# Fitting a nanobody to the helices of a RelE/ParE family toxin

The surface covered by this nanobody was mostly helical, with a few strand and loop residues alongside. It offered a stretch of hydrophobic side chains interspersed with polar and charged ones. It belonged to a bacterial RelE/ParE family toxin from a type II toxin-antitoxin system.

Target sequence: MTDRVKTLIPRQAANQDAADAVDYLVREAGLEVALRFIEAFEDACLHISTHPESGSPRFGWELDRPGLRVWPVQGFGYLAFYYVEEDFVDLWRVLHTSRDIPSSLLGYLTD

Starting nanobody (VHH), 113 residues: EVQLVESGGGVVQPGGSLRLSCVASRIDFGSNLMAWYRQTPGNQRDWLATILPRGRALYADSVKGRFTVSRDNAKNTVYLQMNSLRPEDTALYYCRDIFGLYWGQGTLVTVSS

This is the structural model for those sequences.
């Protein structure tokens, strides 16, 4: 099973999204909640790296972006948006579901 | 594959200080959240500190005021300065980036009289 692990390469926006989520959660929900987010995010990244094809294509269909997949950060209202490439996973964004996901995502998908 | 190597552990008296280092290969530290953890036998790893890409640091209550995390992106290195060490700080210490899949061997810190 280890031969299925793909390297996950986060885009700068995804890095900033994760940092922003941690900052937000510390301020609004406290350190312990931010810690649980970090663990859940690490678990999501492991899952995406190991089973990249299991992410939902629903947003790709809705936004007319074939190949876009999403995986939830379990227990939190964040979604990881990514593409599966031949040799790696291209992590584009980590967005809260309360955000205007089409507007937030479309600006980066035209990259 | 990203390789993280912790160092700087050792034996120290209560009240003493140590500085741990974490050096990464293959990865640009300046883009990533980095964190320190520790583990005692028979227990889960405990989070200690996280340093964000721009240098903001978060600390667990158990170490706040005693430990300082910092980064030197030119050397691809993260540090944990540990002051006022107590016997309960005895543990194997690990660093990790938030996107990483693997734990290193860690560096052992022993605080004993």
């Amino acid at each position: 099973m280890t031969d299925r692990v793909k390297t996950l390469i986060p885009r700068q926006a995804a890095n900033q999204d994760a940092a922003d989520a941690v900052d937000y959660l510390v301020r609004e929900a406290g350190l312990e909640v931010a810690l649980r987010f970090i663990e859940a995010f690490e678990d999501a990244c492991l899952h995406i790296s190991t089973h990249p094809e299991s992410g939902s294509p629903r947003f790709g269909w809705e936004l007319d972006r074939p190949g876009l997949r999403v995986w939830p950060v379990q227990g939190f209202g964040y979604l990881a948006f990514y593409y599966v490439e031949e040799d790696f996973v291209d992590l584009w964004r980590v967005l809260h579901t309360s955000r205007d996901i089409p507007s937030s995502l479309l600006g980066y998908l035209t990259d | 594959e990203v390789q993280l190597v912790e160092s700087g552990g050792g034996v120290v008296q209560p009240g003493g200080s140590l500085r741990l280092s974490c050096v990464a290969s293959r990865i640009d530290f300046g883009s990533n959240l980095m964190a320190w953890y520790r583990q005692t036998p028979g227990n889960q790893r405990d989070w200690l500190a996280t340093i964000l890409p721009r240098g903001r640091a978060l600390y667990a209550d158990s170490v706040k005021g005693r430990f300082t995390v910092s980064r030197d992106n030119a050397k691809n290195t993260v540090y944990l300065q540990m002051n006022s060490l107590r016997p309960e700080d005895t543990a194997l210490y690990y660093c990790r980036d938030i996107f990483g899949l693997y734990w290193g061997q860690g560096t052992l810190v022993t605080v004993s009289s």

Every structure and binding outcome here was computed from a model, not measured. Numbering runs sequentially along each chain and does not follow an antibody scheme.

Initially, the nanobody's first binding loop, CDR1, met target N15 and A19. CDR2 reached target A19, D23 and V26, while CDR3 covered the region around target I38 and F41. Each variant was built from the best design so far, called the reference, and compared with it.

## CDR2 and the hydrophobic face

F29I/R54N changed a CDR1 residue and a CDR2 residue, neither in steady contact with the toxin. The variant behaved as an improved binder in the prediction and became the reference. I29 still had no regular partner, but N54 formed a hydrogen bond to target D23. An amide donating to a carboxylate could explain the gain, although neither mutation was tested alone.

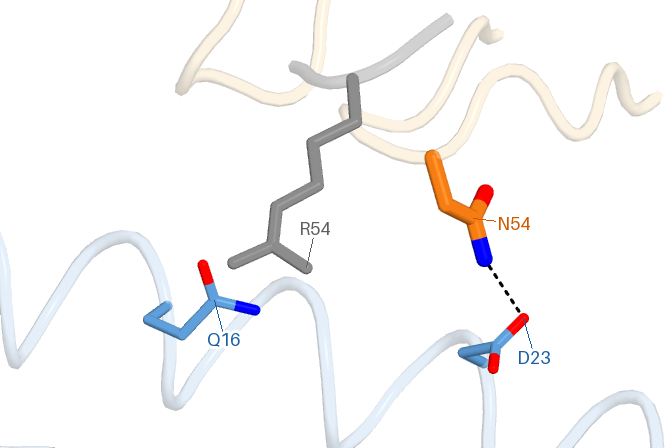
R54N beside target Q16 and D23, with the old side chain gray, the new one orange and target residues blue. Each close-up shows one of several predicted models, with close polar atoms joined by dashes; the description keeps to bonds found in a majority of the models.

L58V/I98L altered CDR2's L58, which rested on target V26 and L31, and CDR3's I98, which met target I38, F41 and E42. The prediction flagged a large affinity loss. V58 kept both partners, but L98 lost target E42, and binder L101 lost target S49. Side-chain shape may have mattered even among these similar hydrophobic residues.

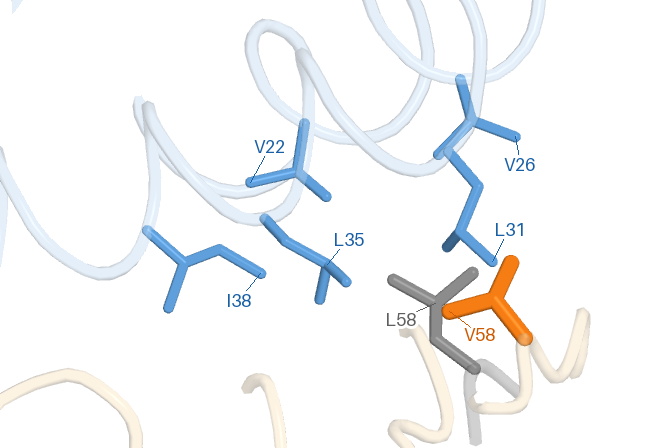
L58V among target V22, V26, L31, L35 and I38.

L33Y/F99Y replaced CDR1's L33, which touched target A19 and V22, and CDR3's F99, nestled among target L8, P10, N15, F41, C45 and L91. The binder's predicted hold was about unchanged, and the reference stayed. Y33 retained only target V22, Y99 lost target L91 but hydrogen-bonded to N15, and binder R56 left target V26. The new bond may have offset the lost packing.

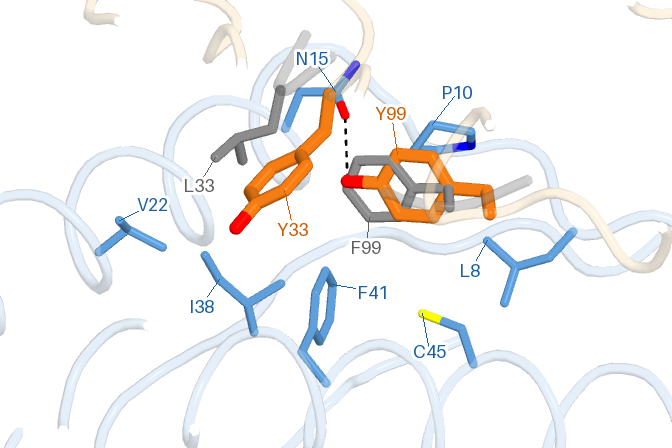
L33Y/F99Y with target residues including P10, N15, V22 and F41.

N54H/L58K changed two CDR2 residues, one bonded to target D23 and the other lying against target V26 and L31. Following these mutations, predicted binding was greatly reduced. The binder could not be placed reliably, so its new contacts were unknown. Putting a charged lysine against hydrophobic side chains was one plausible cost.

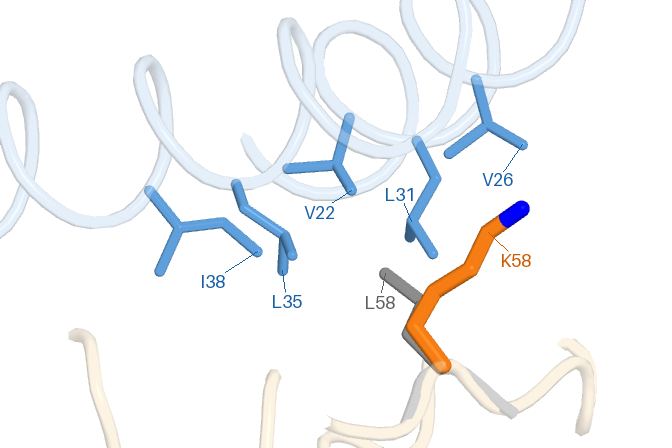
L58K near target V26, L31 and L35, with the variant laid onto the earlier design's pose.

## CDR3 and CDR1 side by side

I98Y acted alone on the CDR3 isoleucine that touched target I38, F41 and E42. Against the reference, it was predicted to be worse. The tyrosine kept target I38 and F41, lost E42, and reached A18 and V22. Its wider reach brought no net benefit, suggesting that isoleucine's compact, branched shape fitted this spot better.

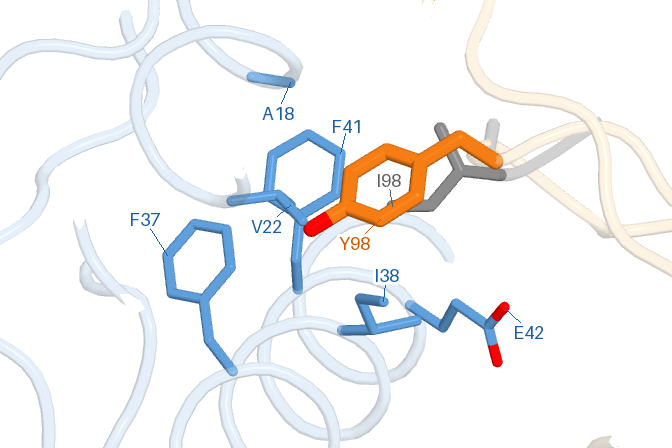
I98Y among target A18, V22, F37, I38, F41 and E42.

N32Y/L101R replaced CDR1's N32, hydrogen-bonded to target N15, and CDR3's L101, which leaned on target S49. The modelled variant behaved much like the reference and was not kept. Y32 lay against target N15, and R101 reached target L8 and P10. Binder S31 gained a backbone bond to target N15 while binder L33 lost target A19, so gains and losses may have balanced.

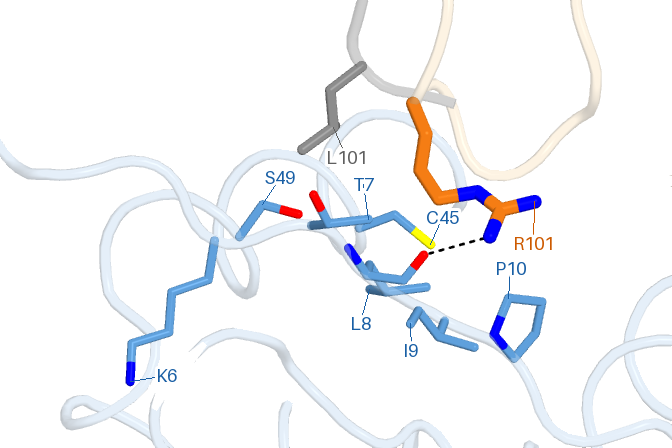
L101R near target L8, P10, C45 and S49.

N32P/L33I changed neighbours in CDR1, the first bonded to target N15 and the second touching target A19 and V22. The prediction pointed to an affinity gain, and both mutations were carried forward. P32 only grazed target N15, while I33 kept both partners. These contacts did not explain the improvement, though proline and a beta-branched neighbour might have steadied the loop.

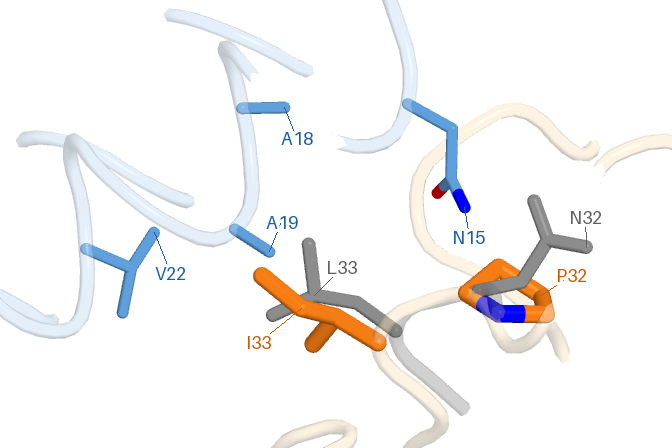
N32P/L33I beside target N15, A18, A19 and V22.

## Along the target's helical face, from N15 to V26

L58D/L101Y replaced the CDR2 leucine on target V26 and L31 and the CDR3 leucine on target L46 and S49. The binder's predicted hold was far weaker. It adopted a different pose, with D58 against target Q74 and bonded to the backbone of target G75, and Y101 just brushing target D100 and S103. A carboxylate probably suited the original hydrophobic patch poorly, though the tyrosine may have contributed.

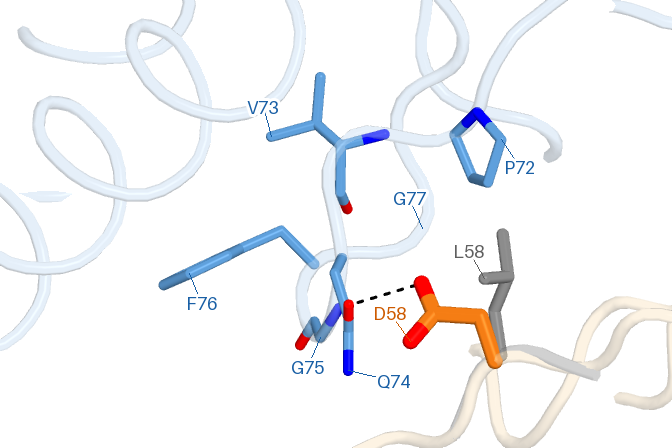
L58D near target Q74 and G75, with the old binder laid onto the new pose.

R56Q changed the CDR2 arginine that formed a salt bridge with target D23 and lay against V26. After this single mutation, computed binding fell sharply. Glutamine only skimmed target V26 and L31, and binder I33, L52 and L58 lost their respective contacts with target A19, D23 and V26. The charge pair seemed to position a whole stretch of the interface.

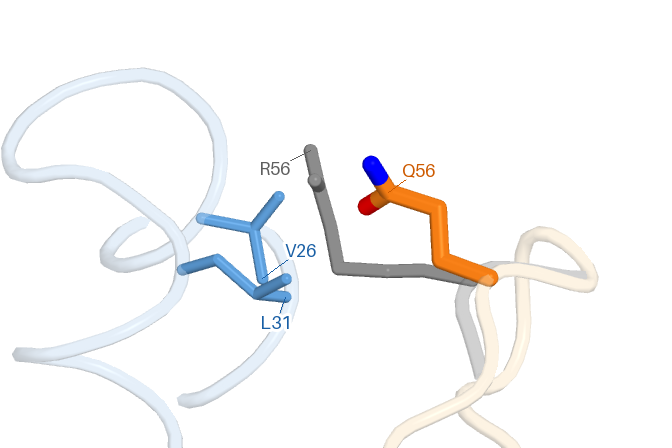
R56Q near target V26 and L31, with the old binder laid onto the new pose.

S31N altered a CDR1 serine whose backbone hydrogen-bonded to target N15. The prediction put it about level with the reference, which was retained. N31 made only glancing contact with target N15, suggesting that this particular bond was dispensable.

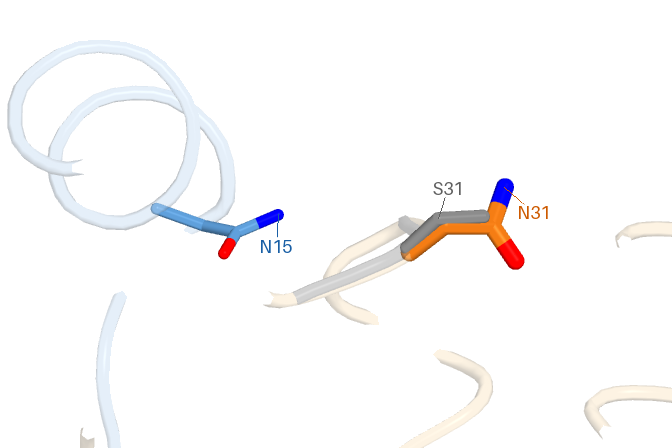
S31N beside target N15.

L52V shortened a CDR2 side chain that touched target V22 and D23. The variant behaved as a weaker binder in the model. Valine kept target V22 but no longer reached D23, so leucine's extra length probably helped fill this gap.

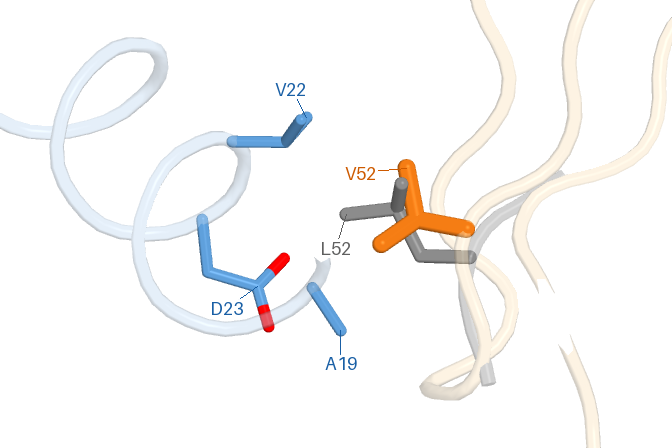
L52V near target A19, V22 and D23.

I98F/F99W enlarged two CDR3 residues: I98, on target I38 and F41, and F99, among target L8, P10, N15, F41 and L91. The model flagged a loss of affinity. Both new rings reached target A18. W99 also added target A14, C45 and V94 and a hydrogen bond to N15, but lost L8. The longer contact list did not explain the decline, though two larger side chains may have crowded the site.

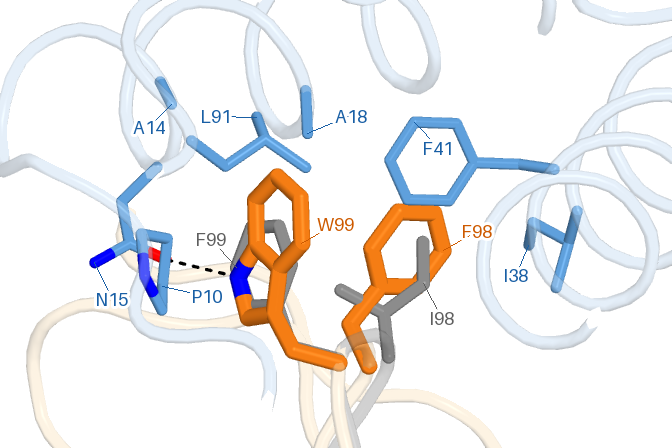
I98F/F99W among target P10, A14, N15, A18, I38, F41 and L91.

I33W/L52E replaced CDR1's I33, on target A19 and V22, and CDR2's L52, on target V22 and D23. The binder's expected hold was much weaker. No dependable pose emerged, leaving the cause uncertain. Tryptophan may have been too bulky, or glutamate may have been repelled by target D23.

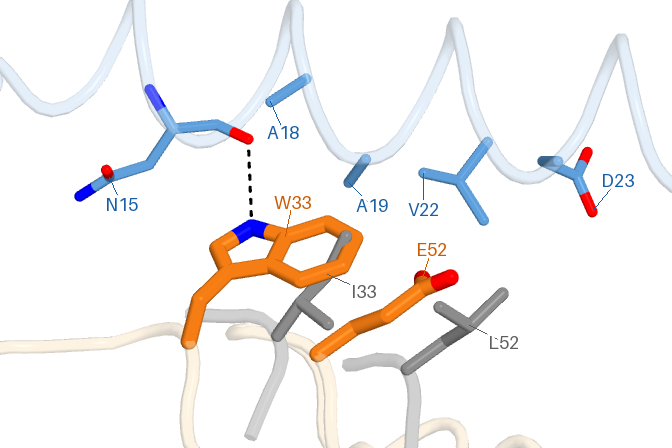
I33W/L52E with target N15, A18, A19, V22 and D23.

## The flanks of the binding loops

G100S added a side chain at a CDR3 position with no lasting target contact. Following this mutation, predicted binding was enhanced, and the variant became the reference. Serine had no steady partner either, but neighbouring L101 gained contacts with target L8 and C45. Replacing flexible glycine may have favored a loop shape that seated the leucine better.

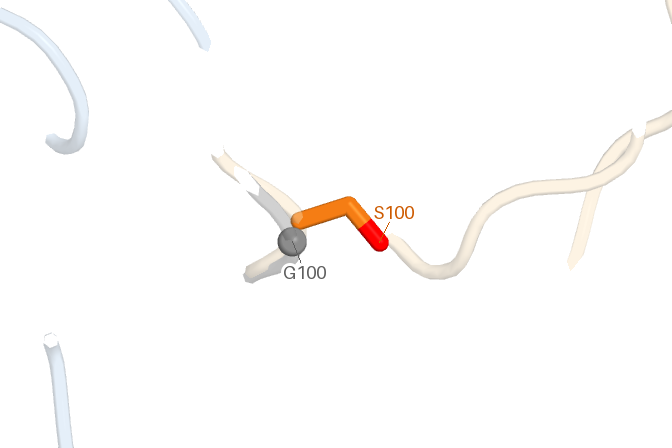
G100S, with no target residue close enough to be drawn.

R96K exchanged positive side chains in CDR3, where arginine by then only brushed target E42. Set against the reference, it was predicted to be roughly equivalent and was not adopted. Lysine formed a salt bridge with target E42 while binder L101 lost target L8, possibly an even trade.

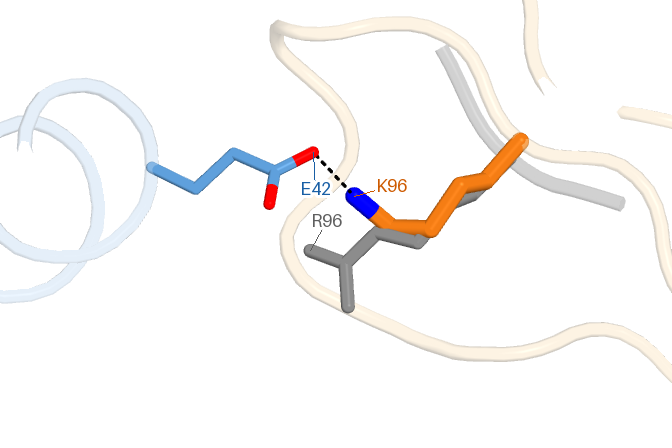
R96K beside target E42.

G30L/Y102G changed CDR1's G30 and CDR3's Y102, which lightly touched target N15 and V5, respectively. The modelled variant behaved as a poorer binder. L30 made backbone hydrogen bonds to target Q12 and N15, while G102 had no steady contact. Binder R26 bonded to the backbone of target L8, and binder I33 traded target V22 for A18. Binder I29 lost a backbone bond to target N15, and binder L101 lost target L8. The rearrangement apparently cost more than it returned.

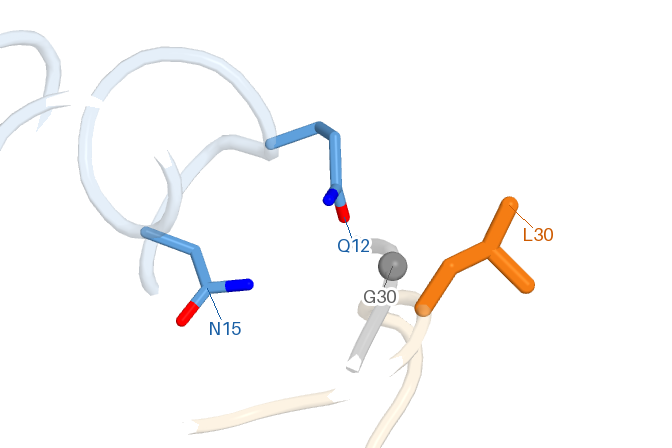
G30L beside target Q12 and N15.

T50S/R96P altered CDR2's T50, which grazed target I38, and CDR3's R96, which grazed target E42. The prediction signalled a large affinity loss. S50 still skimmed target I38, and P96 had no regular partner. Binder S31, Y37 and L58 picked up target Q12, E42 and L35, respectively, but binder I29 lost its packing against target P10 and R11 and its bond to N15. Proline may have distorted the base of CDR3, although its effect was not isolated.

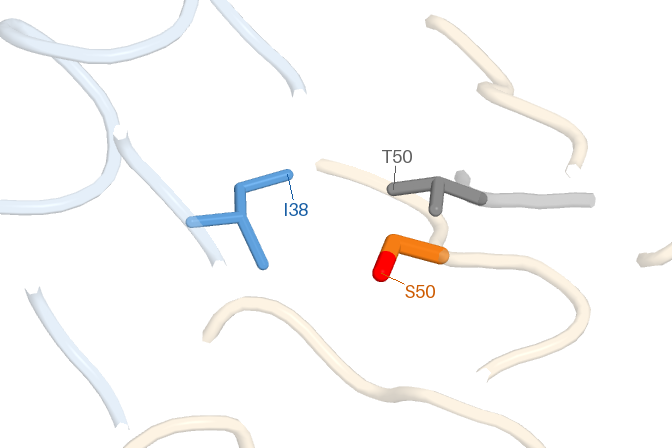
T50S beside target I38.

D28W/L58P replaced CDR1's D28, in faint contact with target Q12, and CDR2's L58, on target V26 and L31. Following these mutations, modelled binding was greatly reduced. W28 found no steady partner, and P58 kept only target L31. Binder I29 lost target R11, S31 its bond to target N15, and L52 its contact with target D23. Proline may have disturbed the CDR2 backbone, but the tryptophan could also have unsettled CDR1.

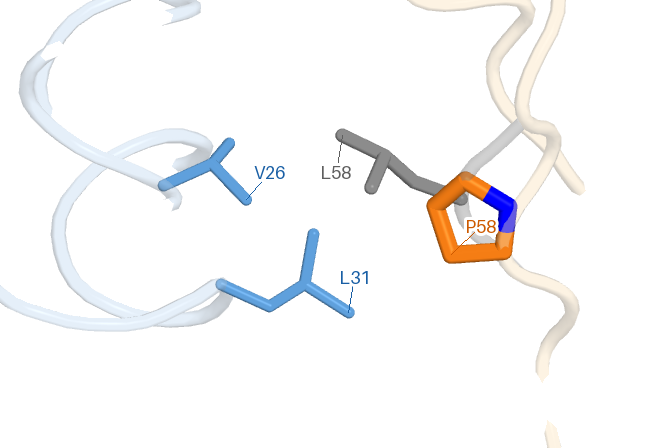
L58P beside target V26 and L31.

## The whole interface

The best design combined F29I/N32P/L33I/R54N/G100S. It was predicted to bind far better than the starting nanobody, and its interface was modelled with confidence.

Final sequence: EVQLVESGGGVVQPGGSLRLSCVASRIDIGSPIMAWYRQTPGNQRDWLATILPNGRALYADSVKGRFTVSRDNAKNTVYLQMNSLRPEDTALYYCRDIFSLYWGQGTLVTVSS

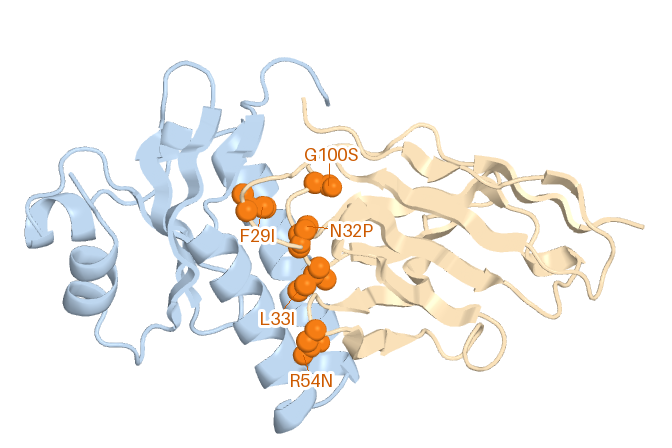
The final complex, with the target pale blue, the binder pale orange and side chains that differ from the start shown as orange spheres.

The predictions favored closely fitted hydrophobic side chains across this surface. In CDR3, that meant I98 on target I38 and F41, F99 among target L8, P10, N15, F41 and L91, and L101 on target L8, C45, L46 and S49. Binder I33 and L52 covered target V22, while L58 and framework W47 met around target L31.

For polar contacts, they favored a positive R56 and a hydrogen-bonding N54 facing target D23, with the CDR1 backbone at I29 and S31 bonding to target N15. Binder P32 and S100 may have helped through loop shape, and the single change to serine showed that a predicted gain needed no direct contact.

The predictions argued against neutralizing binder R56, shortening L52 or placing an aromatic ring at position 98. Every variant that replaced L58 also fared far worse, though always alongside a second mutation. Overall, they favored preserving the salt bridge to target D23 and the snug hydrophobic fit over adding bulk to reach more of the toxin.